# Nanobody mutations against a putative RNA methylase

The target is a putative RNA methylase from Enterobacterales, possibly a single domain of it, and the binder is a 125-residue nanobody.

Target sequence: MVAEDYANRLRKNLKKFEKWARQEGIECYRLYDADLPEYNVAVDRYADWVVVQEYAPPKTIDAHKARQRLFDIIAATIFGTGDCAKQTGAENP

Starting nanobody: DVQLVESGGGLVNPGGSLRLSCAASGRSISNDLMGWFRQAPGKEREFVVAIYSGGTRTDAVSLEGRFTISRDNAKNTVYLQINSLRPEDTAVYYCASARVYSGGGYVVPPGADYWGQGTLVTVSS

This is the structural model for those sequences.
Amino acid sequence: MVAEDYANRLRKNLKKFEKWARQEGIECYRLYDADLPEYNVAVDRYADWVVVQEYAPPKTIDAHKARQRLFDIIAATIFGTGDCAKQTGAENP
Amino acid sequence: DVQLVESGGGLVNPGGSLRLSCAASGRSISNDLMGWFRQAPGKEREFVVAIYSGGTRTDAVSLEGRFTISRDNAKNTVYLQINSLRPEDTAVYYCASARVYSGGGYVVPPGADYWGQGTLVTVSS
């Protein structure tokens, strides 16, 4: 997966916070905050939704490259963590 | 409610090409993020490619650009073109959709909203 490092960090953060949030009754928290230099976003969980906000990119980055990176992040957020967050009827051994 | 139906799978020779289709019904998927996944026997489901409503694509780097997603919004359909097929590409291929809301940021679900039933691709050894 493109953005595999991001997806791995997001999964690690999710596992770290999921138990604590459930035990404390917390449904809204920061899941990822620019943890990796290349993936400069804030990711917040709001119950069954996730909000991704991009920090301002460096002024020298190409606009097409920045947009591609953001799309890679969005796809990895939905698809790279989906099996952990939402499982509906398909069984994965 | 969206139903996704994959088709176009079958038996192919190594080095060949195949085009899979994912026809959607129930509502328009033109504003959805659409993706293809695959699951080989005894392995976990893995990401292949995705396409955003604006046409931007992302793919699995390990697949070396052999997999190309496209969409035809008039037919409410997405496609997966698979080139230079190898025996390790043998898998059930799934189509998936997720709604993405945008404004001052992006609001996304933690996983795909809908999945198809899959279509089997077998690459002979």
């Amino acid at each position: 997966m493109v953005a595999e490092d991001y997806a791995n960090r997001l999964r690690k953060n999710l596992k770290k916070f999921e138990k604590w949030a459930r035990q404390e009754g917390i449904e809204c928290y920061r899941l990822y905050d620019a943890d990796l230099p290349e993936y400069n976003v804030a990711v917040d969980r709001y119950a069954d939704w996730v909000v991704v906000q991009e920090y301002a990119p460096p002024k020298t980055i190409d606009a097409h490259k920045a947009r591609q990176r953001l799309f890679d992040i969005i796809a990895a957020t939905i698809f790279g963590t989906g099996d952990c967050a939402k499982q509906t009827g398909a069984e994965n051994p | 409610d969206v139903q996704l139906v994959e088709s176009g799978g079958g038996l192919v020779n190594p080095g060949g090409s195949l085009r899979l289709s994912c026809a959607a019904s129930g509502r328009s998927i033109s504003n959805d993020l659409m993706g293809w996944f695959r699951q080989a026997p005894g392995k976990e489901r893995e990401f292949v490619v995705a396409i955003y409503s604006g046409g931007t694509r992302t793919d699995a780097v390990s697949l070396e650009g052999r997999f190309t997603i496209s969409r035809d919004n008039a037919k409410n359909t997405v496609y997966l073109q698979i080139n230079s097929l190898r025996p390790e590409d043998t898998a059930v291929y799934y189509c998936a959709s997720a709604r993405v809301y945008s404004g001052g940021g992006y609001v996304v679900p933690p996983g795909a909203d809908y999945w198809g039933q899959g279509t089997l691709v077998t690459v002979s050894s």

The site includes a target helix bearing Phe71, Ile74, Ala75, Ile78 and Phe79, a strand running from Trp49 to Gln53, and the N-terminus. Initially, the nanobody's CDR1, CDR2 and framework mainly face the helix, while CDR3 contacts both helix and strand. Numbering is sequential along each chain, not an antibody scheme. Every structure and outcome here is computed, and none is measured.

## 1. Y106G in CDR3

Y106G is predicted to destabilize the complex severely. In the starting design, Tyr106 packs against target Leu70 and Ile74 and forms a backbone hydrogen bond with target Val52. With glycine, no reliable pose emerges, probably because the hydrophobic anchor is gone and the loop is more flexible.

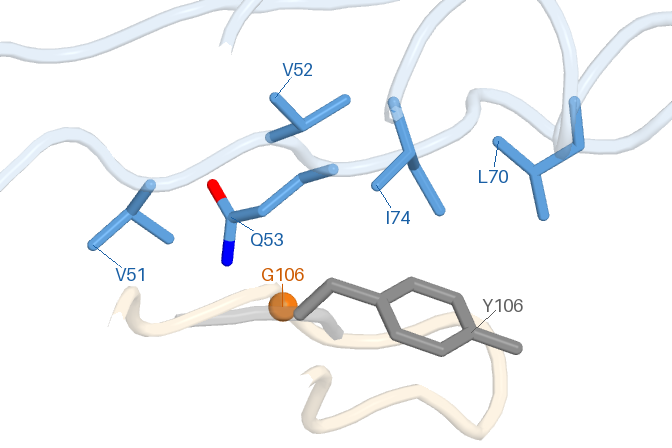
Y106G near target Val52, Leu70 and Ile74, with the old side chain gray, the new one orange and target residues blue. Here and below, any dashes link polar atoms that lie close in one sampled model; the description keeps to bonds found in a majority of the models.

## 2. G104D in CDR3

G104D ranks higher and becomes the current lead. Aspartate, like glycine, only grazes target Gln53, so local contacts do not explain the gain. Elsewhere, binder Leu33 gains packing with target Ile78, and binder Arg45 hydrogen-bonds to the backbone of target Cys84.

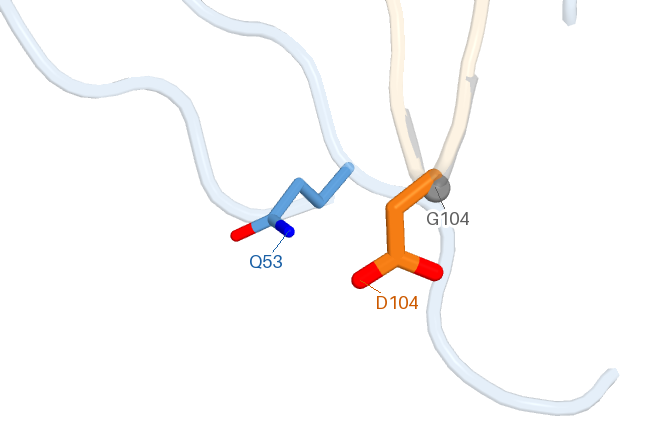
G104D beside target Gln53.

## 3. P109G in CDR3

With P109G, predicted binding is reduced. Both residues make only glancing contact with target Trp49 and Ile78, and binder Arg45 loses its bond to target Cys84. Proline may matter mainly for holding the loop in shape.

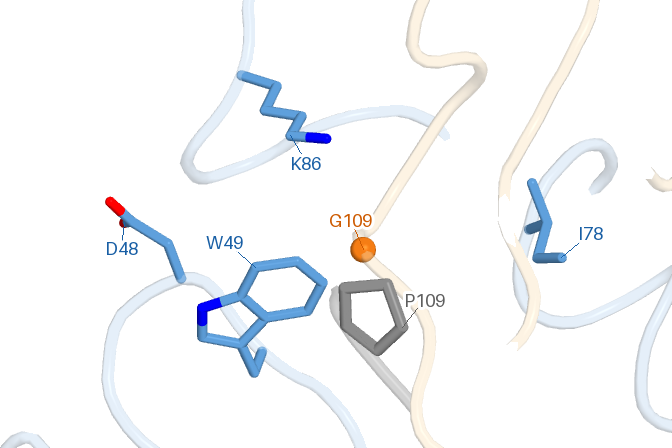
P109G near target Asp48, Trp49 and Ile78.

## 4. G105T in CDR3

G105T is predicted to be tolerated, with no clear gain, so the current lead stands. Glycine skims target Val52 and Gln53, whereas threonine packs against Val51 and Gln53. The extra contact apparently adds little.

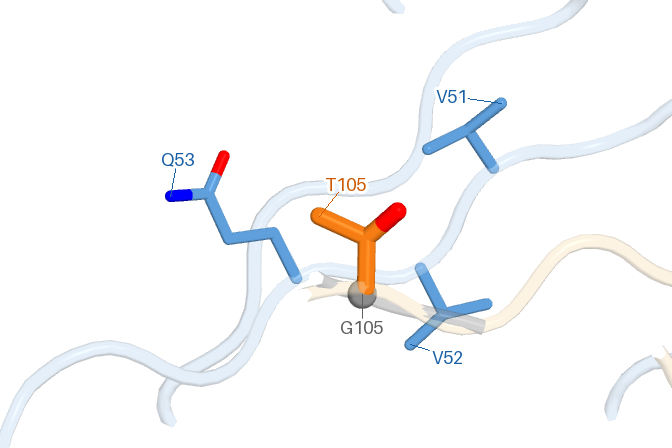
G105T alongside target Val51, Val52 and Gln53.

## 5. G35V in CDR1

G35V ranks far lower. Gly35 lies just within reach of target Phe79; valine instead meets target Ala75 in a shifted pose, and binder Leu33 loses target Ile78 and Phe79. The absence of a side chain probably leaves room for the target helix.

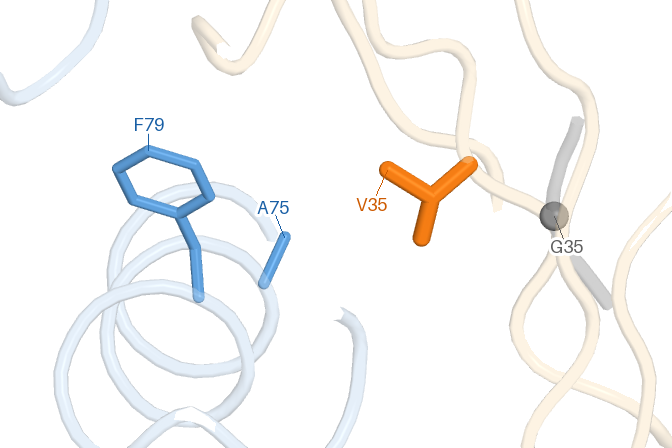
G35V near target Ala75 and Phe79.

## 6. V107N in CDR3

V107N is predicted to diminish binding. Asparagine still rests against target Trp49, but a polar amide plausibly suits the indole ring less well than valine does. The binder's Leu33 also loses target Ile78, and its Arg45 loses target Cys84.

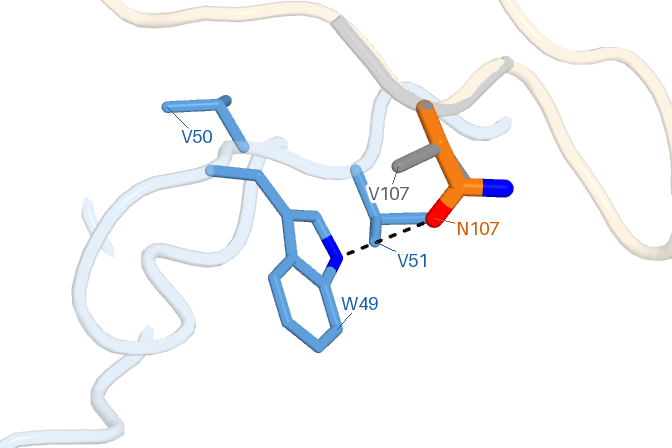
V107N beside target Trp49, Val50 and Val51.

## 7. G35L in CDR1

G35L is predicted to be highly damaging. Where glycine sits near target Phe79, leucine yields no convincing pose. Together with the valine result, this suggests that there is too little space even for a chemically compatible side chain.

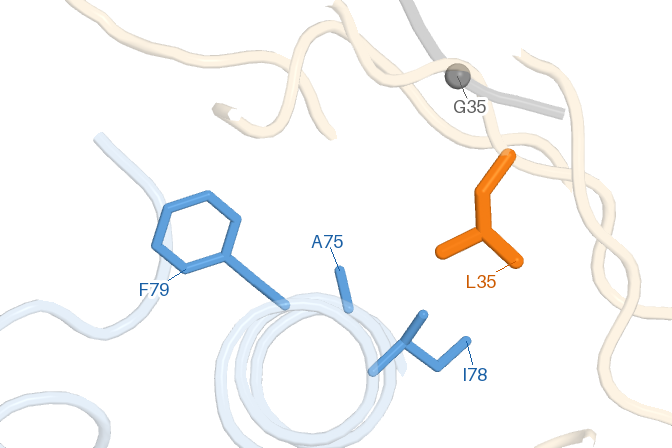
G35L near target Ala75, Ile78 and Phe79.

## 8. Y52S and T58N in CDR2

Together, Y52S and T58N are predicted to stabilize the complex, and both enter the current lead. Tyr52 packs against target Phe71 and Ile74 and hydrogen-bonds to the backbone of Phe71 and Ala75; serine keeps only the Phe71 packing. Asn58 preserves threonine's hydrogen bond to target Asp72 and adds packing with target Val2 and Phe71.

Binder Leu33 also reaches target Phe71, while losing Ile78. A smaller residue at 52 may let the helix settle better, but this candidate cannot separate the two mutations.

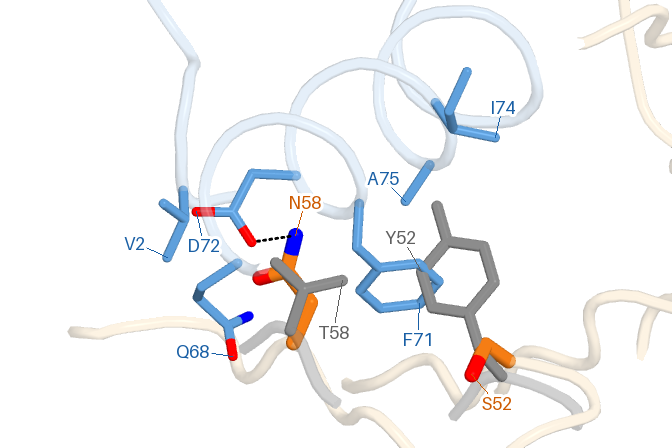
Y52S and T58N near target Val2, Phe71, Asp72 and Ala75.

## 9. P110L in CDR3

P110L is predicted to boost binding and is carried forward. Proline contacts target Arg45, Asp48 and Val50; leucine keeps Arg45 and Val50 and trades Asp48 for Thr81. Binder Gly111 gains a backbone hydrogen bond to that threonine. The longer hydrophobic side chain may fill the space between strand and helix better, outweighing some lost CDR3 packing against target Trp49 and Val50.

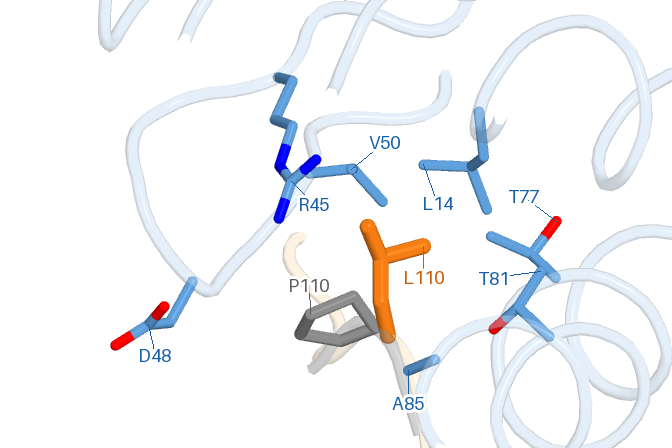
P110L among target Arg45, Asp48, Val50 and Thr81.

## 10. D104G in CDR3

Predicted binding is essentially unchanged by the reversion D104G, and the current lead keeps aspartate. Either residue merely brushes target Gln53, although with glycine, binder Tyr101 and Pro109 pack against target Trp49. Aspartate's earlier advantage may depend on the surrounding sequence.

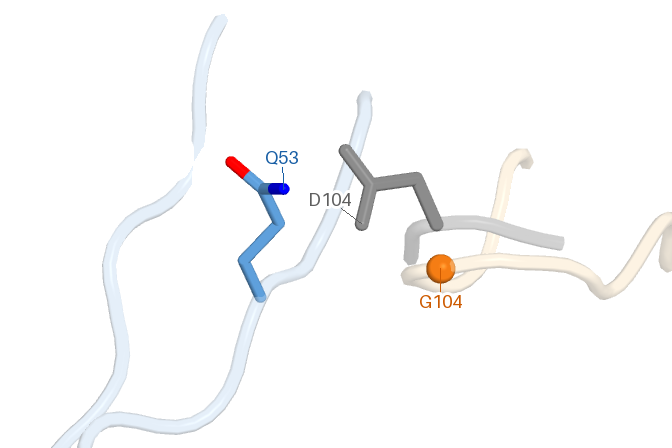
D104G beside target Gln53.

## 11. V100F and P109D in CDR3

The candidate combining V100F and P109D ranks much lower. In the current lead, Val100 lightly touches target Ile78 and Pro109 packs against it; the double mutant has no dependable pose. Added bulk at 100 or a charge beside the hydrophobic helix could be responsible, and neither is isolated.

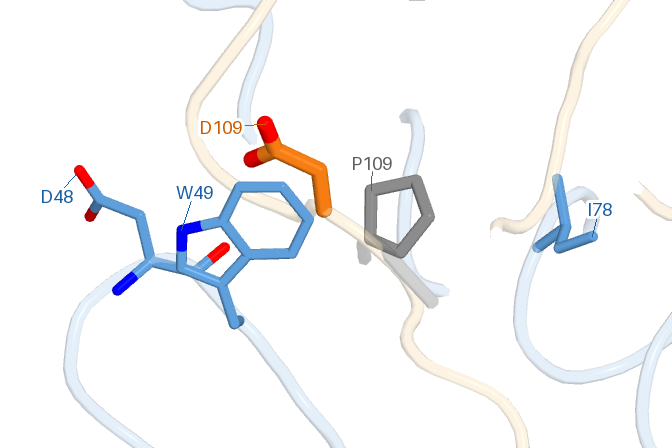
P109D near target Asp48, Trp49 and Ile78.

## 12. D113G in CDR3

D113G is predicted to diminish binding sharply. Asp113 forms a salt bridge with target Lys86 in the starting design, but it has no persistent target contact in the current lead, and neither does glycine. Binder Phe47 and Ala50 nevertheless lose target Phe79. The effect is probably indirect, perhaps through the shape of CDR3.

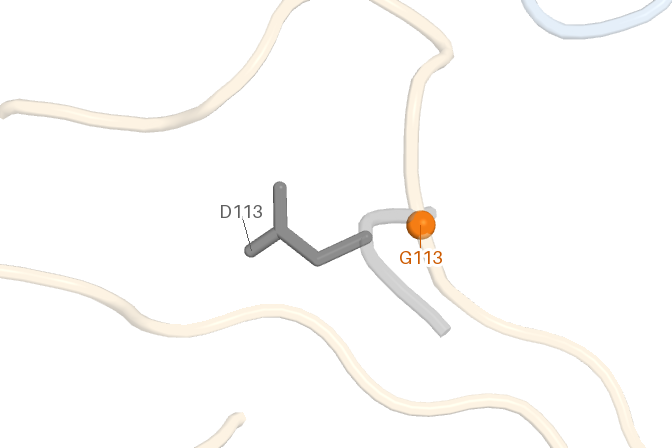
D113G, with no target residue close enough to draw.

## 13. V100P in CDR3

For V100P, predicted binding is greatly reduced. Valine's faint contact with target Ile78 disappears, the pose shifts, and binder Leu33 and Phe47 lose target Phe79. Binder Glu44 also ends up near the like-charged target Glu4. Proline's restricted backbone may distort the loop.

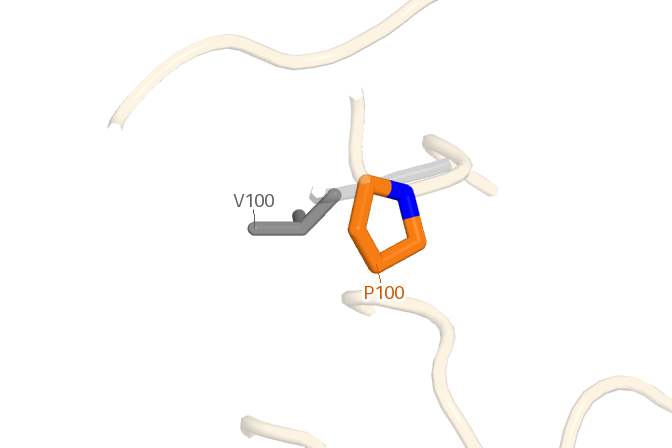
V100P with the old binder laid onto the new pose and no target residue close enough to draw.

## 14. L33K in CDR1

L33K is predicted to destabilize the complex drastically. Leu33 spans target Phe71, Ala75 and Phe79, whereas the lysine candidate finds no credible pose. Burying a charge against this nonpolar surface is the likely cost.

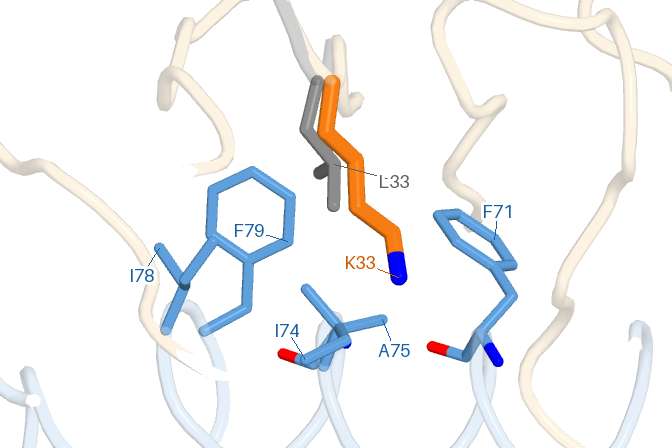
L33K laid onto the earlier design's pose, near target Phe71, Ala75 and Phe79.

## 15. G105S in CDR3

G105S ranks level with the current lead and is not adopted. Serine packs against target Gln53, which glycine hardly reaches, while binder Gly111 loses its hydrogen bond to target Thr81. As with threonine, a small polar side chain seems to fit without helping.

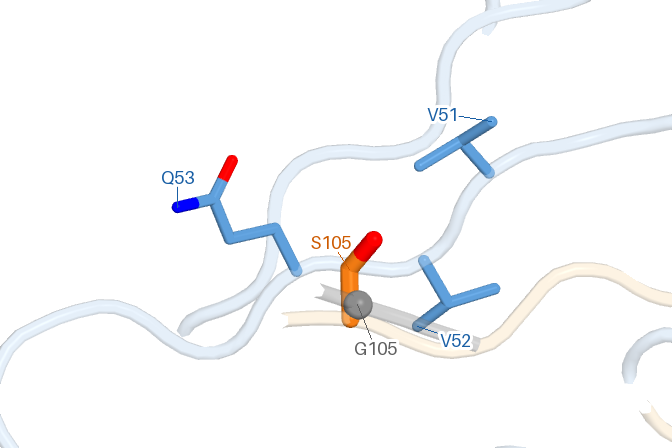
G105S alongside target Val51, Val52 and Gln53.

## 16. R57K in CDR2 and A98L in CDR3

R57K with A98L is predicted to be severely damaging. Arg57 makes a backbone hydrogen bond to target Gln68, whereas lysine has no lasting contact. Ala98 packs against target Ile78, but leucine meets Ile74 in a displaced pose, with binder Leu33 and Phe37 losing target Phe79. Crowding at 98 is plausible, though the two mutations are not tested separately.

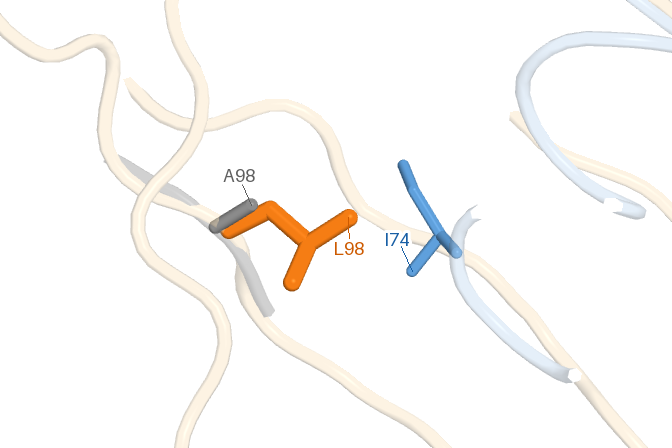
A98L near target Ile74, with the old binder laid onto the new pose.

## 17. Y106K in CDR3

Y106K ranks lower. Lysine retains the backbone hydrogen bond with target Val52 but loses tyrosine's packing against Leu70 and Ile74, and binder Leu33 leaves target Ala75 and Phe79. Backbone pairing alone appears insufficient, consistent with the glycine result.

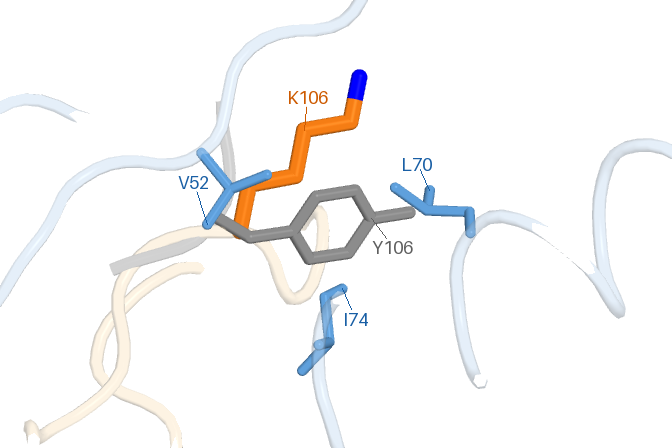
Y106K near target Val52, Leu70 and Ile74.

## 18. N58T in CDR2

The reversion N58T leaves predicted binding about the same, and asparagine stays. Threonine keeps the packing with target Phe71 and the hydrogen bond to Asp72, but loses asparagine's packing and hydrogen bond with target Val2. Those contacts seem dispensable, suggesting that Y52S supplies most of the gain in candidate 8, although the background now differs.

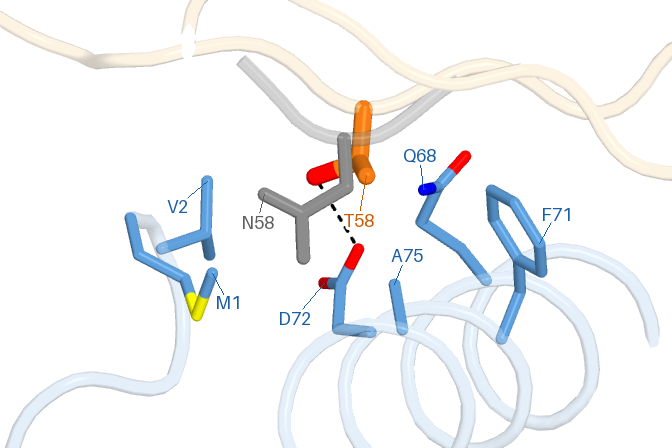
N58T near target Val2, Phe71 and Asp72.

## The final design

The best design is candidate 9, carrying Y52S, T58N, G104D and P110L. It ranks far higher than the starting nanobody, and its interface is predicted with confidence.

Final sequence: DVQLVESGGGLVNPGGSLRLSCAASGRSISNDLMGWFRQAPGKEREFVVAISSGGTRNDAVSLEGRFTISRDNAKNTVYLQINSLRPEDTAVYYCASARVYSGDGYVVPLGADYWGQGTLVTVSS

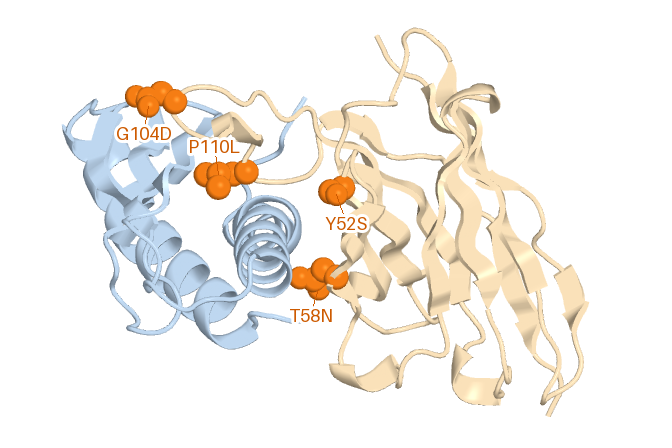
The final complex, with the target pale blue, the binder pale orange and side chains that differ from the start as orange spheres.

## What this target wants from a binder

The predictions favor a close, nonpolar fit around the target helix. Binder Leu33 covers target Phe71, Ala75 and Phe79, with binder Phe37, Phe47, Ala50, Ala96 and Ala112 also surrounding Phe79. Glycine is preferred at binder position 35. In CDR2, the small Ser52 suits target Phe71, and either asparagine or threonine at 58 hydrogen-bonds to target Asp72.

In CDR3, the favored arrangement pairs the backbones of Tyr106 and Val108 with target Val52 and Val50, and that of Gly111 with target Ile78. It also puts an aromatic ring at 106 against target Leu70 and Ile74, valine at 107 against Trp49, and leucine at 110 between Val50 and Thr81. Binder positions 104 and 105 tolerate the small residues tried.

The predictions argue against bulk at binder position 35, lysine at 33 or 106, asparagine at 107, and glycine at 106. Binder Val100, Pro109 and Asp113 are also best retained: they make limited or no target contact, but may preserve the loop shape on which the interface depends.